Student: The site on this bacterial XRE-family transcriptional regulator is rich in lysine and arginine, with glutamates, polar groups and a little hydrophobic surface among them. How does an antibody Fv make up for the water it displaces from such a mixture?

The target is: MSTKNQALIQFGGRVKLARKNKGLSQEELASKASLHRTYIGMIERAEKNITLINMMKIAKALDVKLIELLEFVDNGK

The starting binder is: VH: QVQLVQSGAEVKKPGASVKVSCKASGYTSPADSMNWVRQAPGQGLEWMGEIEFESDYAYYDEKFQGRVTMTRDTSISTAYMELSRLRSDDTAVYYCARITQGPKSSSVYWGQGTTVTVSS VL: DIQMTQSPSFLSASVGDRVTITCRASQSVHIFLAWYQQKPEKAPKRLIYKASNLDSGVPSRFSGSGSGTEFTLTISSLQPEDFATYYCQQVYSVIKTFGQGTKLEIK

Structure prediction before any mutation:
Amino acid sequence: MSTKNQALIQFGGRVKLARKNKGLSQEELASKASLHRTYIGMIERAEKNITLINMMKIAKALDVKLIELLEFVDNGK
Amino acid sequence: QVQLVQSGAEVKKPGASVKVSCKASGYTSPADSMNWVRQAPGQGLEWMGEIEFESDYAYYDEKFQGRVTMTRDTSISTAYMELSRLRSDDTAVYYCARITQGPKSSSVYWGQGTTVTVSS
Amino acid sequence: DIQMTQSPSFLSASVGDRVTITCRASQSVHIFLAWYQQKPEKAPKRLIYKASNLDSGVPSRFSGSGSGTEFTLTISSLQPEDFATYYCQQVYSVIKTFGQGTKLEIK
Repeated sequence: MSTKNQALIQFGGRVKLARKNKGLSQEELASKASLHRTYIGMIERAEKNITLINMMKIAKALDVKLIELLEFVDNGK
Repeated sequence: QVQLVQSGAEVKKPGASVKVSCKASGYTSPADSMNWVRQAPGQGLEWMGEIEFESDYAYYDEKFQGRVTMTRDTSISTAYMELSRLRSDDTAVYYCARITQGPKSSSVYWGQGTTVTVSS
Repeated sequence: DIQMTQSPSFLSASVGDRVTITCRASQSVHIFLAWYQQKPEKAPKRLIYKASNLDSGVPSRFSGSGSGTEFTLTISSLQPEDFATYYCQQVYSVIKTFGQGTKLEIK
């Protein structure tokens, strides 16, 4: 892989921002989302292609609307 | 309360590397990151990057990508910033900074700064 | 990187004056903007986070406003200890960036 997908980079950055804003560790977010901590880390770093279902689990765990995590994911288009 | 104590001043030749340490005392959280910020004489603040304590993952500003490595050792509550292939324009005060987010508050703690001088 | 531009770069004012410093982002950073104060030979001190939230221990004469791309820091009645350099910083991106700074000097 020569480059990470820009949509995944933007989404991962939004997840990290929201998690930090709530004062949560990756372990705490993973627990709330019923996901593994390693998976949360990979999502934040754009190392995994996340499924829609897992995006919804993360948004719910962060108590934010999914649309807030998707901002600029499509390069603003 | 958190205190950050940085390693002492360094004088280096161009082409060398420098490794600055930043040790935290007091309460810390695995959710925290250590930020590194530098300031050349008479210049503004320049964010270099951050290292996540929990994951050991670092984010770098593009300007430093390839020359900087940020690491941490959670067993001694210490973060490190190493800058390689030093140039005279890398002469600056290097700061570490830690942001702690709580349910009701947010706090920022700064190290005292480490002067790195790069001269021929 | 998201570029942050402050204006003015230099500001001369008297004790008691109301001063306003502005910060413009090259793209929206929503409310994820901080303001820092730095005195000579000292580490910076955060005054404001999330655009308008006053840090603990910061005098109420400091206030922040704005969202998106335009932000202001206001000092309602300048005190002698407020002569310093002020920086905005966006923290919306994983790659943070500071503005170039505004030096506030005594007139």

Tutor: It has to offer those groups new partners at suitable distances. Every structure here, and every verdict on binding, comes from computation rather than measurement. H: and L: mark the binder's heavy and light chains, target residues have no prefix, and numbering is sequential along each chain. Each variant is built on the running best and compared with it.

Student: What does L:H30K do in CDR-L1?

Tutor: It is predicted to be harmless, with no clear gain. L:His30 rests against the target's Glu71 and hydrogen-bonds to it, while lysine keeps the packing and forms a salt bridge. One polar interaction seems to replace another of similar worth, and the starting design stays the running best.

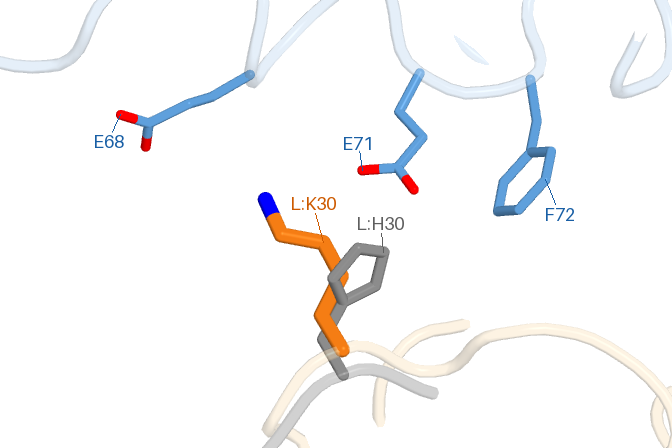
L:H30K is shown near Glu68, Glu71 and Phe72, with the old side chain gray, the new one orange and target residues blue. These views use one predicted model apiece and draw its polar contacts as dashes; some don't hold up in repeat predictions, and the text doesn't count them.

Student: And H:A31T, in CDR-H1?

Tutor: Predicted affinity decreases sharply, so alanine stays. H:Ala31 touches Ser25, and its backbone hydrogen-bonds to Lys20. Threonine is bulkier and branched, but the variant cannot be placed reliably on the target, so no contacts explain the loss.

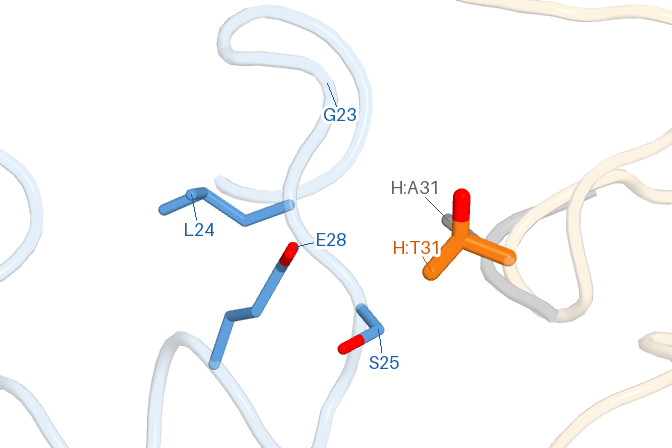
H:A31T is overlaid on the earlier pose, beside Gly23, Leu24, Ser25 and Glu28.

Student: What about H:E54L with H:Y59R, both in CDR-H2?

Tutor: The pair ranks far lower and is dropped. H:Glu54 lies against Ser25, Gln26 and Arg37 and hydrogen-bonds to the backbone of Gln26 and Glu27, while H:Tyr59 leans on Lys16. The new pose is uncertain. A leucine side chain cannot hydrogen-bond, and arginine might repel Lys16, so either could be responsible.

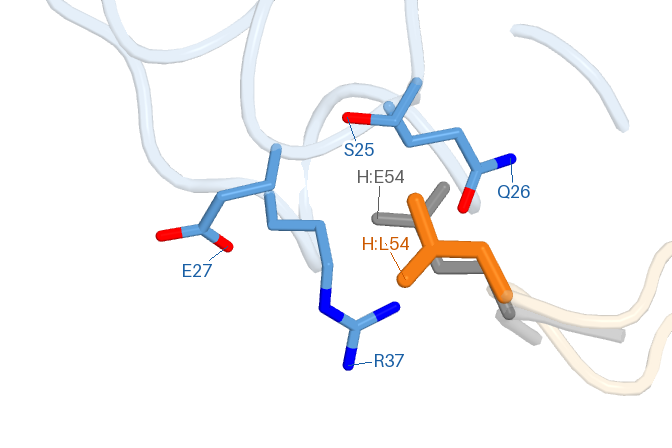
H:E54L is overlaid on the earlier pose, near Ser25, Gln26, Glu27 and Arg37.

Student: How does H:Q101Y in CDR-H3 fare together with L:H30K?

Tutor: On this background it is predicted to be very harmful, and neither mutation is kept. H:Gln101 sits against Asn21 and Gly23, and L:His30 against Glu71, but the variant has no dependable pose. Since L:H30K alone is neutral, suspicion falls on the tyrosine or the combination.

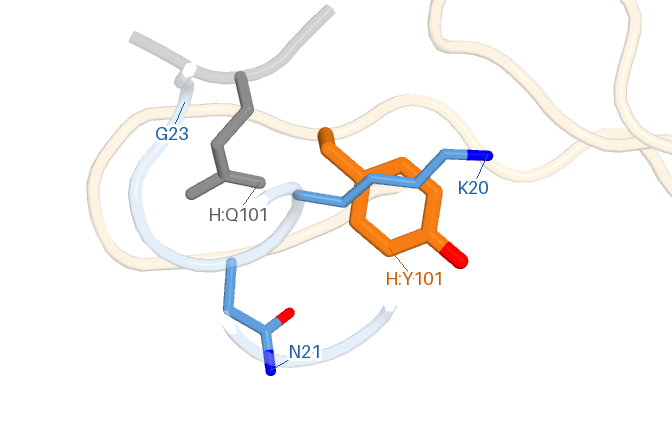
H:Q101Y is shown with Lys20, Asn21 and Gly23.

Student: Suppose H:Q101Y comes with L:I95L, in CDR-L3?

Tutor: That also ranks far lower and is set aside. L:Ile95 has no lasting contact with the target, and the new complex is too uncertain to read. The two variants share the tyrosine, which suggests it is poorly accommodated in the starting design, though neither isolates it.

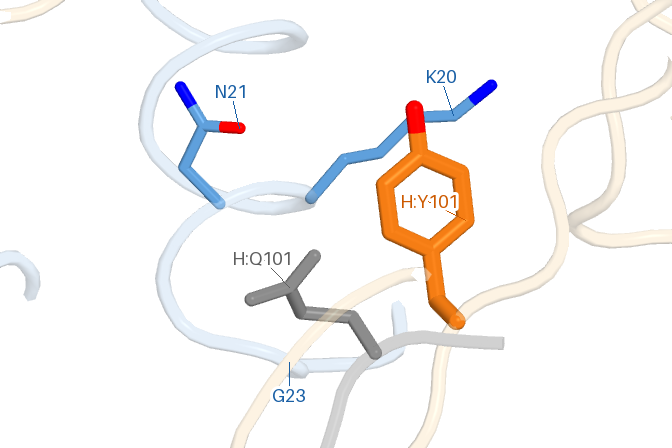
H:Q101Y appears beside Lys20, Asn21 and Gly23.

Student: What happens with H:E52D in CDR-H2 and L:Y92R in CDR-L3?

Tutor: Predicted affinity decreases greatly, so both are discarded. H:Glu52, though close to Glu44, forms salt bridges with Lys16 and Arg19, and L:Tyr92 covers Arg14, Leu17 and Phe72. With no trustworthy new pose, I can only infer that aspartate may fall short of its partners, or that arginine suits a partly hydrophobic patch beside Arg14 poorly.

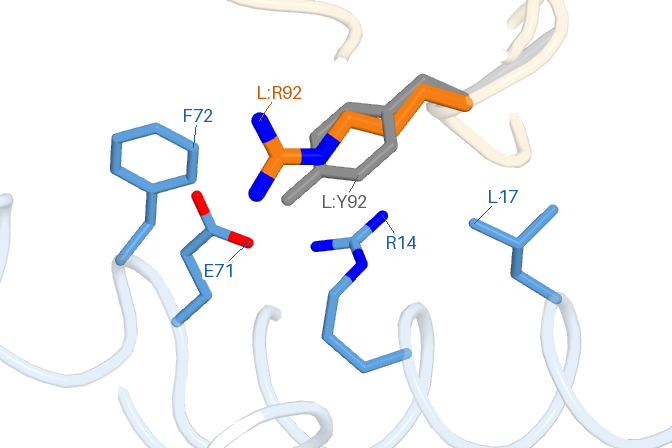
L:Y92R is overlaid on the earlier pose, among Arg14, Leu17, Glu71 and Phe72.

Student: And H:S55D, in CDR-H2?

Tutor: Predicted affinity increases greatly, and this becomes the running best. H:Ser55 only grazes Gln26, Arg37 and Arg45, whereas aspartate hydrogen-bonds to Gln26 and forms a salt bridge with Arg45. Elsewhere, H:Tyr57 gains a hydrogen bond to Lys4 and H:Ser33 loses one to Lys20. The likely benefit is a carboxylate with two complementary partners at a previously underused position.

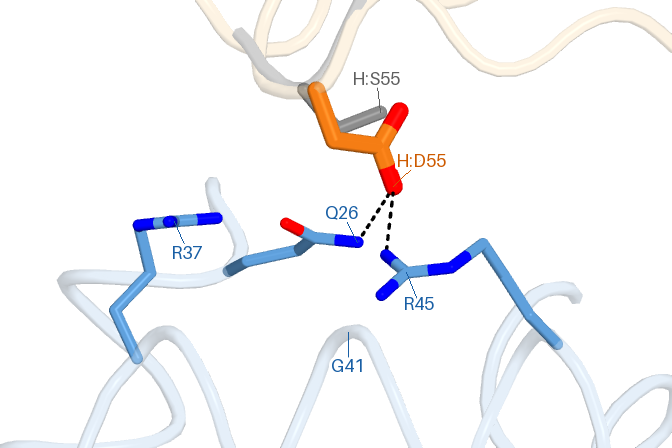
H:S55D is shown with Gln26, Arg37, Gly41 and Arg45.

Student: With H:Asp55 in place, what about H:A31T plus L:F32Y in CDR-L1?

Tutor: This variant ranks higher, and both mutations are carried forward. H:Thr31 keeps the backbone bond to Lys20 and touches Leu24 as well as Ser25, while H:Pro30 also settles against Ser25. L:Tyr32 retains phenylalanine's contact with Leu17 but not with Asn21, and L:Tyr92 loses a hydrogen bond to Arg14. Closer packing on the target's loop may outweigh those losses, but neither mutation can take sole credit. H:A31T alone ranks far lower in the starting design, so its surroundings seem to matter.

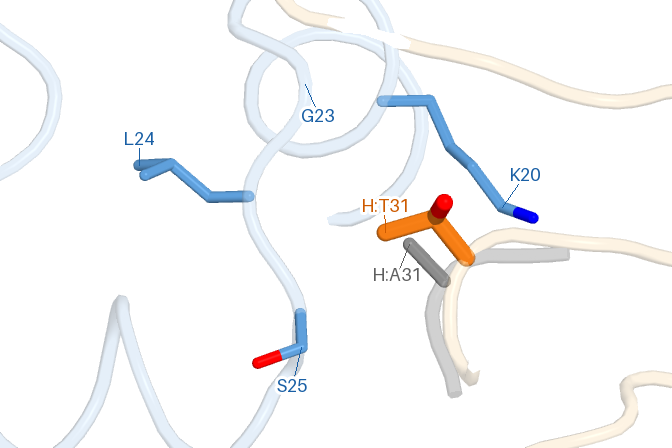
H:A31T is shown with Lys20, Gly23, Leu24 and Ser25.

Student: How do H:E54L and H:Y59L do together?

Tutor: They are predicted to be very harmful and are rejected. H:Leu54 loses glutamate's hold on Ser25, Gln26 and Glu27, and position 59 leaves Lys16 to merely brush Ile9. H:Thr31 also comes away from Leu24 and Ser25. Although H:Asp55 gains packing against Arg45 and L:Lys96 is no longer near the like-charged Lys16, that apparently cannot compensate.

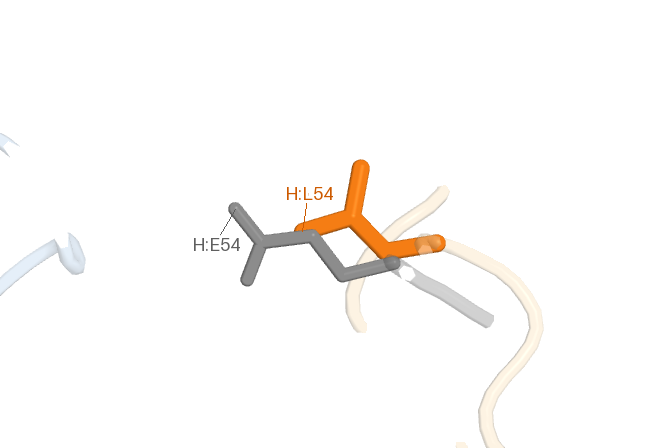
H:E54L is shown with the old binder superimposed on the new pose.

Student: What of H:E50Y with H:Y59K, both in CDR-H2?

Tutor: The variant ranks far lower, leaving the running best unchanged. Both original residues engage Lys16, H:Glu50 through a salt bridge and H:Tyr59 through packing. No reliable pose emerges, but removing an acid and adding a positive charge beside that lysine plausibly turns attraction into repulsion.

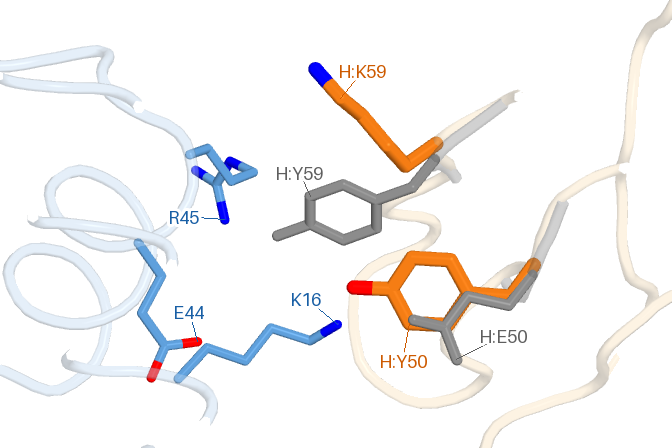
H:E50Y and H:Y59K are overlaid on the earlier pose, near Lys16, Glu44 and Arg45.

Student: And H:E54Q with L:Y32T?

Tutor: Predicted affinity decreases steeply, and neither is retained. Glutamine could in principle preserve the bonds from H:Glu54 to the target's backbone, though without the charge, while threonine lacks the ring that L:Tyr32 lays on Leu17. The variant's placement is unresolved, so the cause remains open.

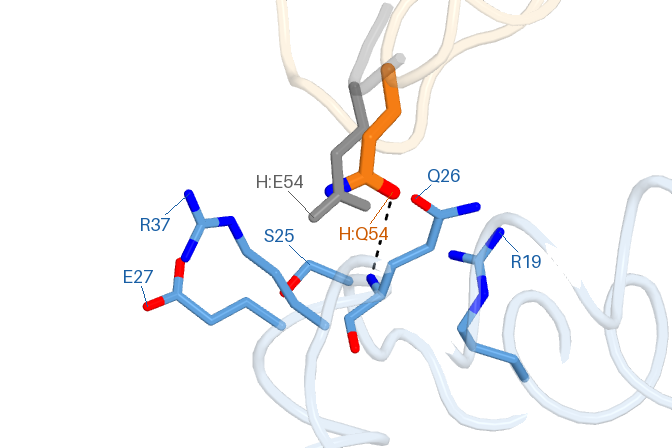
H:E54Q is shown with Arg19, Ser25, Gln26, Glu27 and Arg37.

Student: What comes of H:P103W in CDR-H3 with L:V94Q in CDR-L3?

Tutor: The pair is predicted to be harmful and is left out. H:Pro103 skims Asn21, Lys22 and Gly23, and L:Val94 skims Gly13. Tryptophan makes fuller contact with Lys22, as does glutamine with Gly13. However, H:Thr31 loses Leu24, and H:Glu54 gains a salt bridge to Arg19 while leaving Glu27, both its backbone and its like charge. Added bulk may shift the binder at the expense of existing contacts.

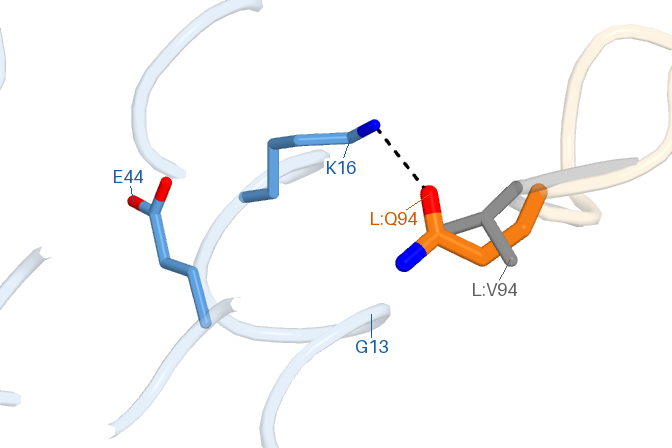
L:V94Q is shown with Gly13, Lys16 and Glu44.

Student: What does H:T31V do?

Tutor: It ranks about level, so threonine stays. Valine keeps the backbone bond to Lys20 and the packing against Leu24 and Ser25, and adds Gly23. The two side chains have similar shapes, which suggests that threonine's hydroxyl contributes little.

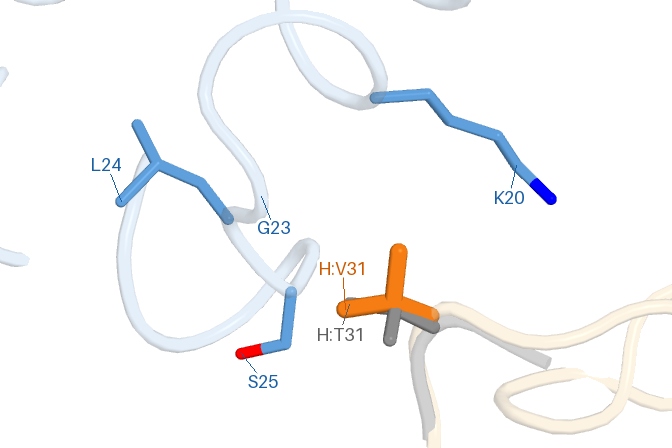
H:T31V is shown with Lys20, Gly23, Leu24 and Ser25.

Student: How about H:Y57D, in CDR-H2?

Tutor: Predicted affinity decreases by a wide margin, so tyrosine is kept. H:Tyr57 lies against Arg45, and aspartate keeps that contact and adds a salt bridge. H:Glu54 also ceases to sit near Glu27's charge. These contacts don't explain the loss. Perhaps a broad aromatic face serves the arginine better than a second acid near H:Asp55.

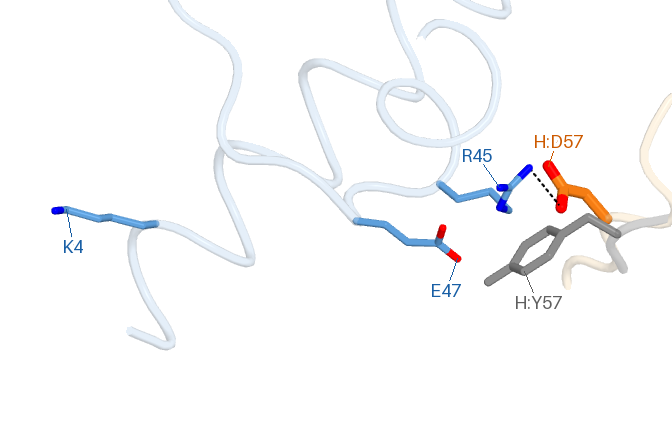
H:Y57D is shown with Lys4, Arg45 and Glu47.

Student: And H:E54D?

Tutor: It is predicted to be harmless but no better, and glutamate remains. Aspartate still touches Ser25 and Gln26 and bonds to the Gln26 backbone. It gives up the backbone bond to Glu27, avoids that residue's charge, and forms a salt bridge with Arg19. The gains and losses seem to cancel.

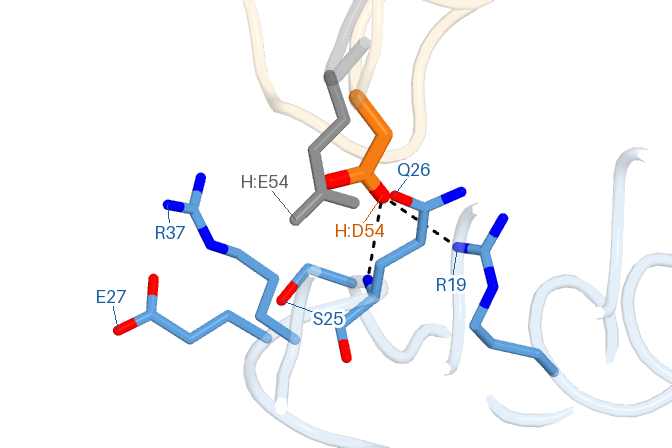
H:E54D is shown with Arg19, Ser25, Gln26, Glu27 and Arg37.

Student: What do H:Q101Y and L:H30K do on the present running best?

Tutor: Here they are predicted to be helpful, and both join the running best. H:Tyr101 rests on Lys20, as glutamine does in this background, and L:Lys30 replaces a hydrogen bond to Glu71 with a salt bridge. The ring may cover more of Lys20's hydrocarbon stem, but the two effects cannot be separated. The same pair ranks far lower in the starting design, so the intervening mutations may establish a pose that accommodates it.

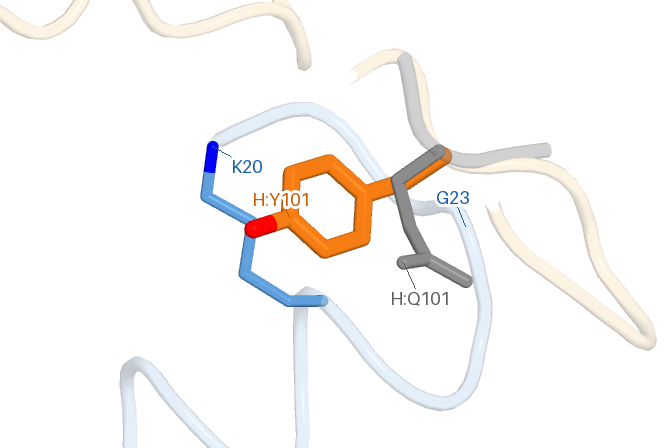
H:Q101Y is shown with Lys20 and Gly23.

Student: What about L:Y92W?

Tutor: Predicted affinity is essentially unchanged, and tyrosine stays. Both rings lie against Arg14 and Leu17, and the tryptophan variant adds a backbone hydrogen bond to Arg14 without clear benefit. Either aromatic residue seems able to cover this patch.

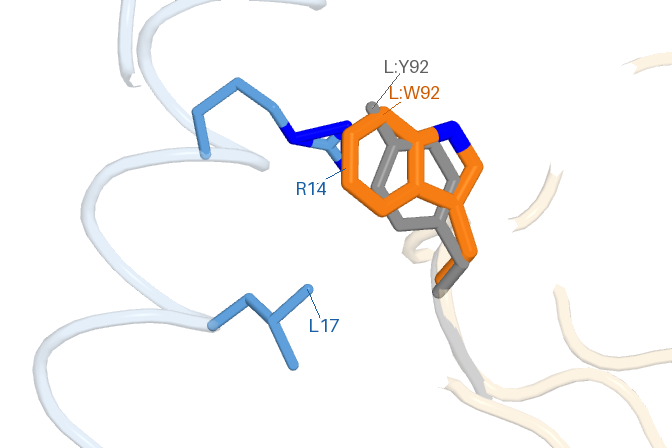
L:Y92W is shown with Arg14 and Leu17.

Student: Which design is best overall?

Tutor: The one carrying H:A31T, H:S55D, H:Q101Y, L:H30K and L:F32Y. It ranks far higher than the start, and its interface is modelled with confidence.

Its sequence is: VH: QVQLVQSGAEVKKPGASVKVSCKASGYTSPTDSMNWVRQAPGQGLEWMGEIEFEDDYAYYDEKFQGRVTMTRDTSISTAYMELSRLRSDDTAVYYCARITYGPKSSSVYWGQGTTVTVSS VL: DIQMTQSPSFLSASVGDRVTITCRASQSVKIYLAWYQQKPEKAPKRLIYKASNLDSGVPSRFSGSGSGTEFTLTISSLQPEDFATYYCQQVYSVIKTFGQGTKLEIK

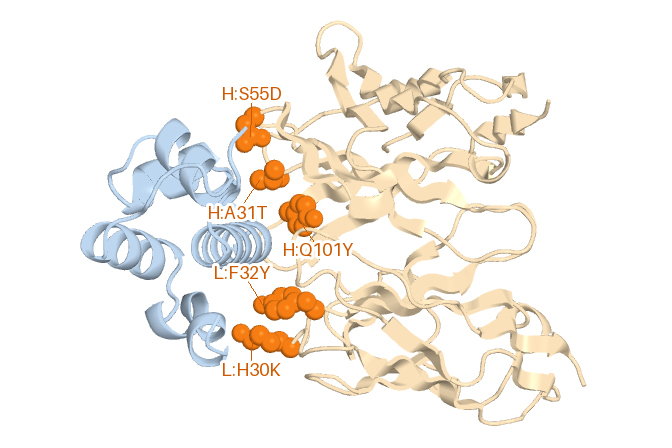
The whole final complex is shown with the target pale blue, the binder pale orange and side chains that differ from the start as orange spheres.

Student: So what does this target want from a binder?

Tutor: The predictions favor well-placed acids in CDR-H2. In the final model, H:Glu50 and H:Glu52 pair with Lys16, and H:Glu52 also reaches Lys20. H:Asp55, the clearest single gain, engages Gln26 and Arg45. Heavy-chain position 54 takes either glutamate or aspartate to bond with the target's backbone.

Around those acids they favor aromatic rings: H:Tyr57 on Arg45, H:Tyr59 on Lys16, L:Tyr32 on Leu17 with a hydrogen bond to Asn21, and L:Tyr92 or tryptophan across Arg14 and Leu17. With the rest in place, H:Thr31 or valine suits Leu24 and Ser25, and H:Tyr101 on Lys20 is favored together with L:Lys30 opposite Glu71.

They disfavor trading H:Tyr57 for aspartate, even with a new salt bridge. They also disfavor paired mutations that remove the acid of H:Glu54, put positive charge in place of H:Tyr59 or L:Tyr92, or enlarge H:Pro103 and L:Val94, although individual blame there is uncertain. Because the same mutations can rank lower in one background and higher in another, each preference is safest in the setting where it is predicted.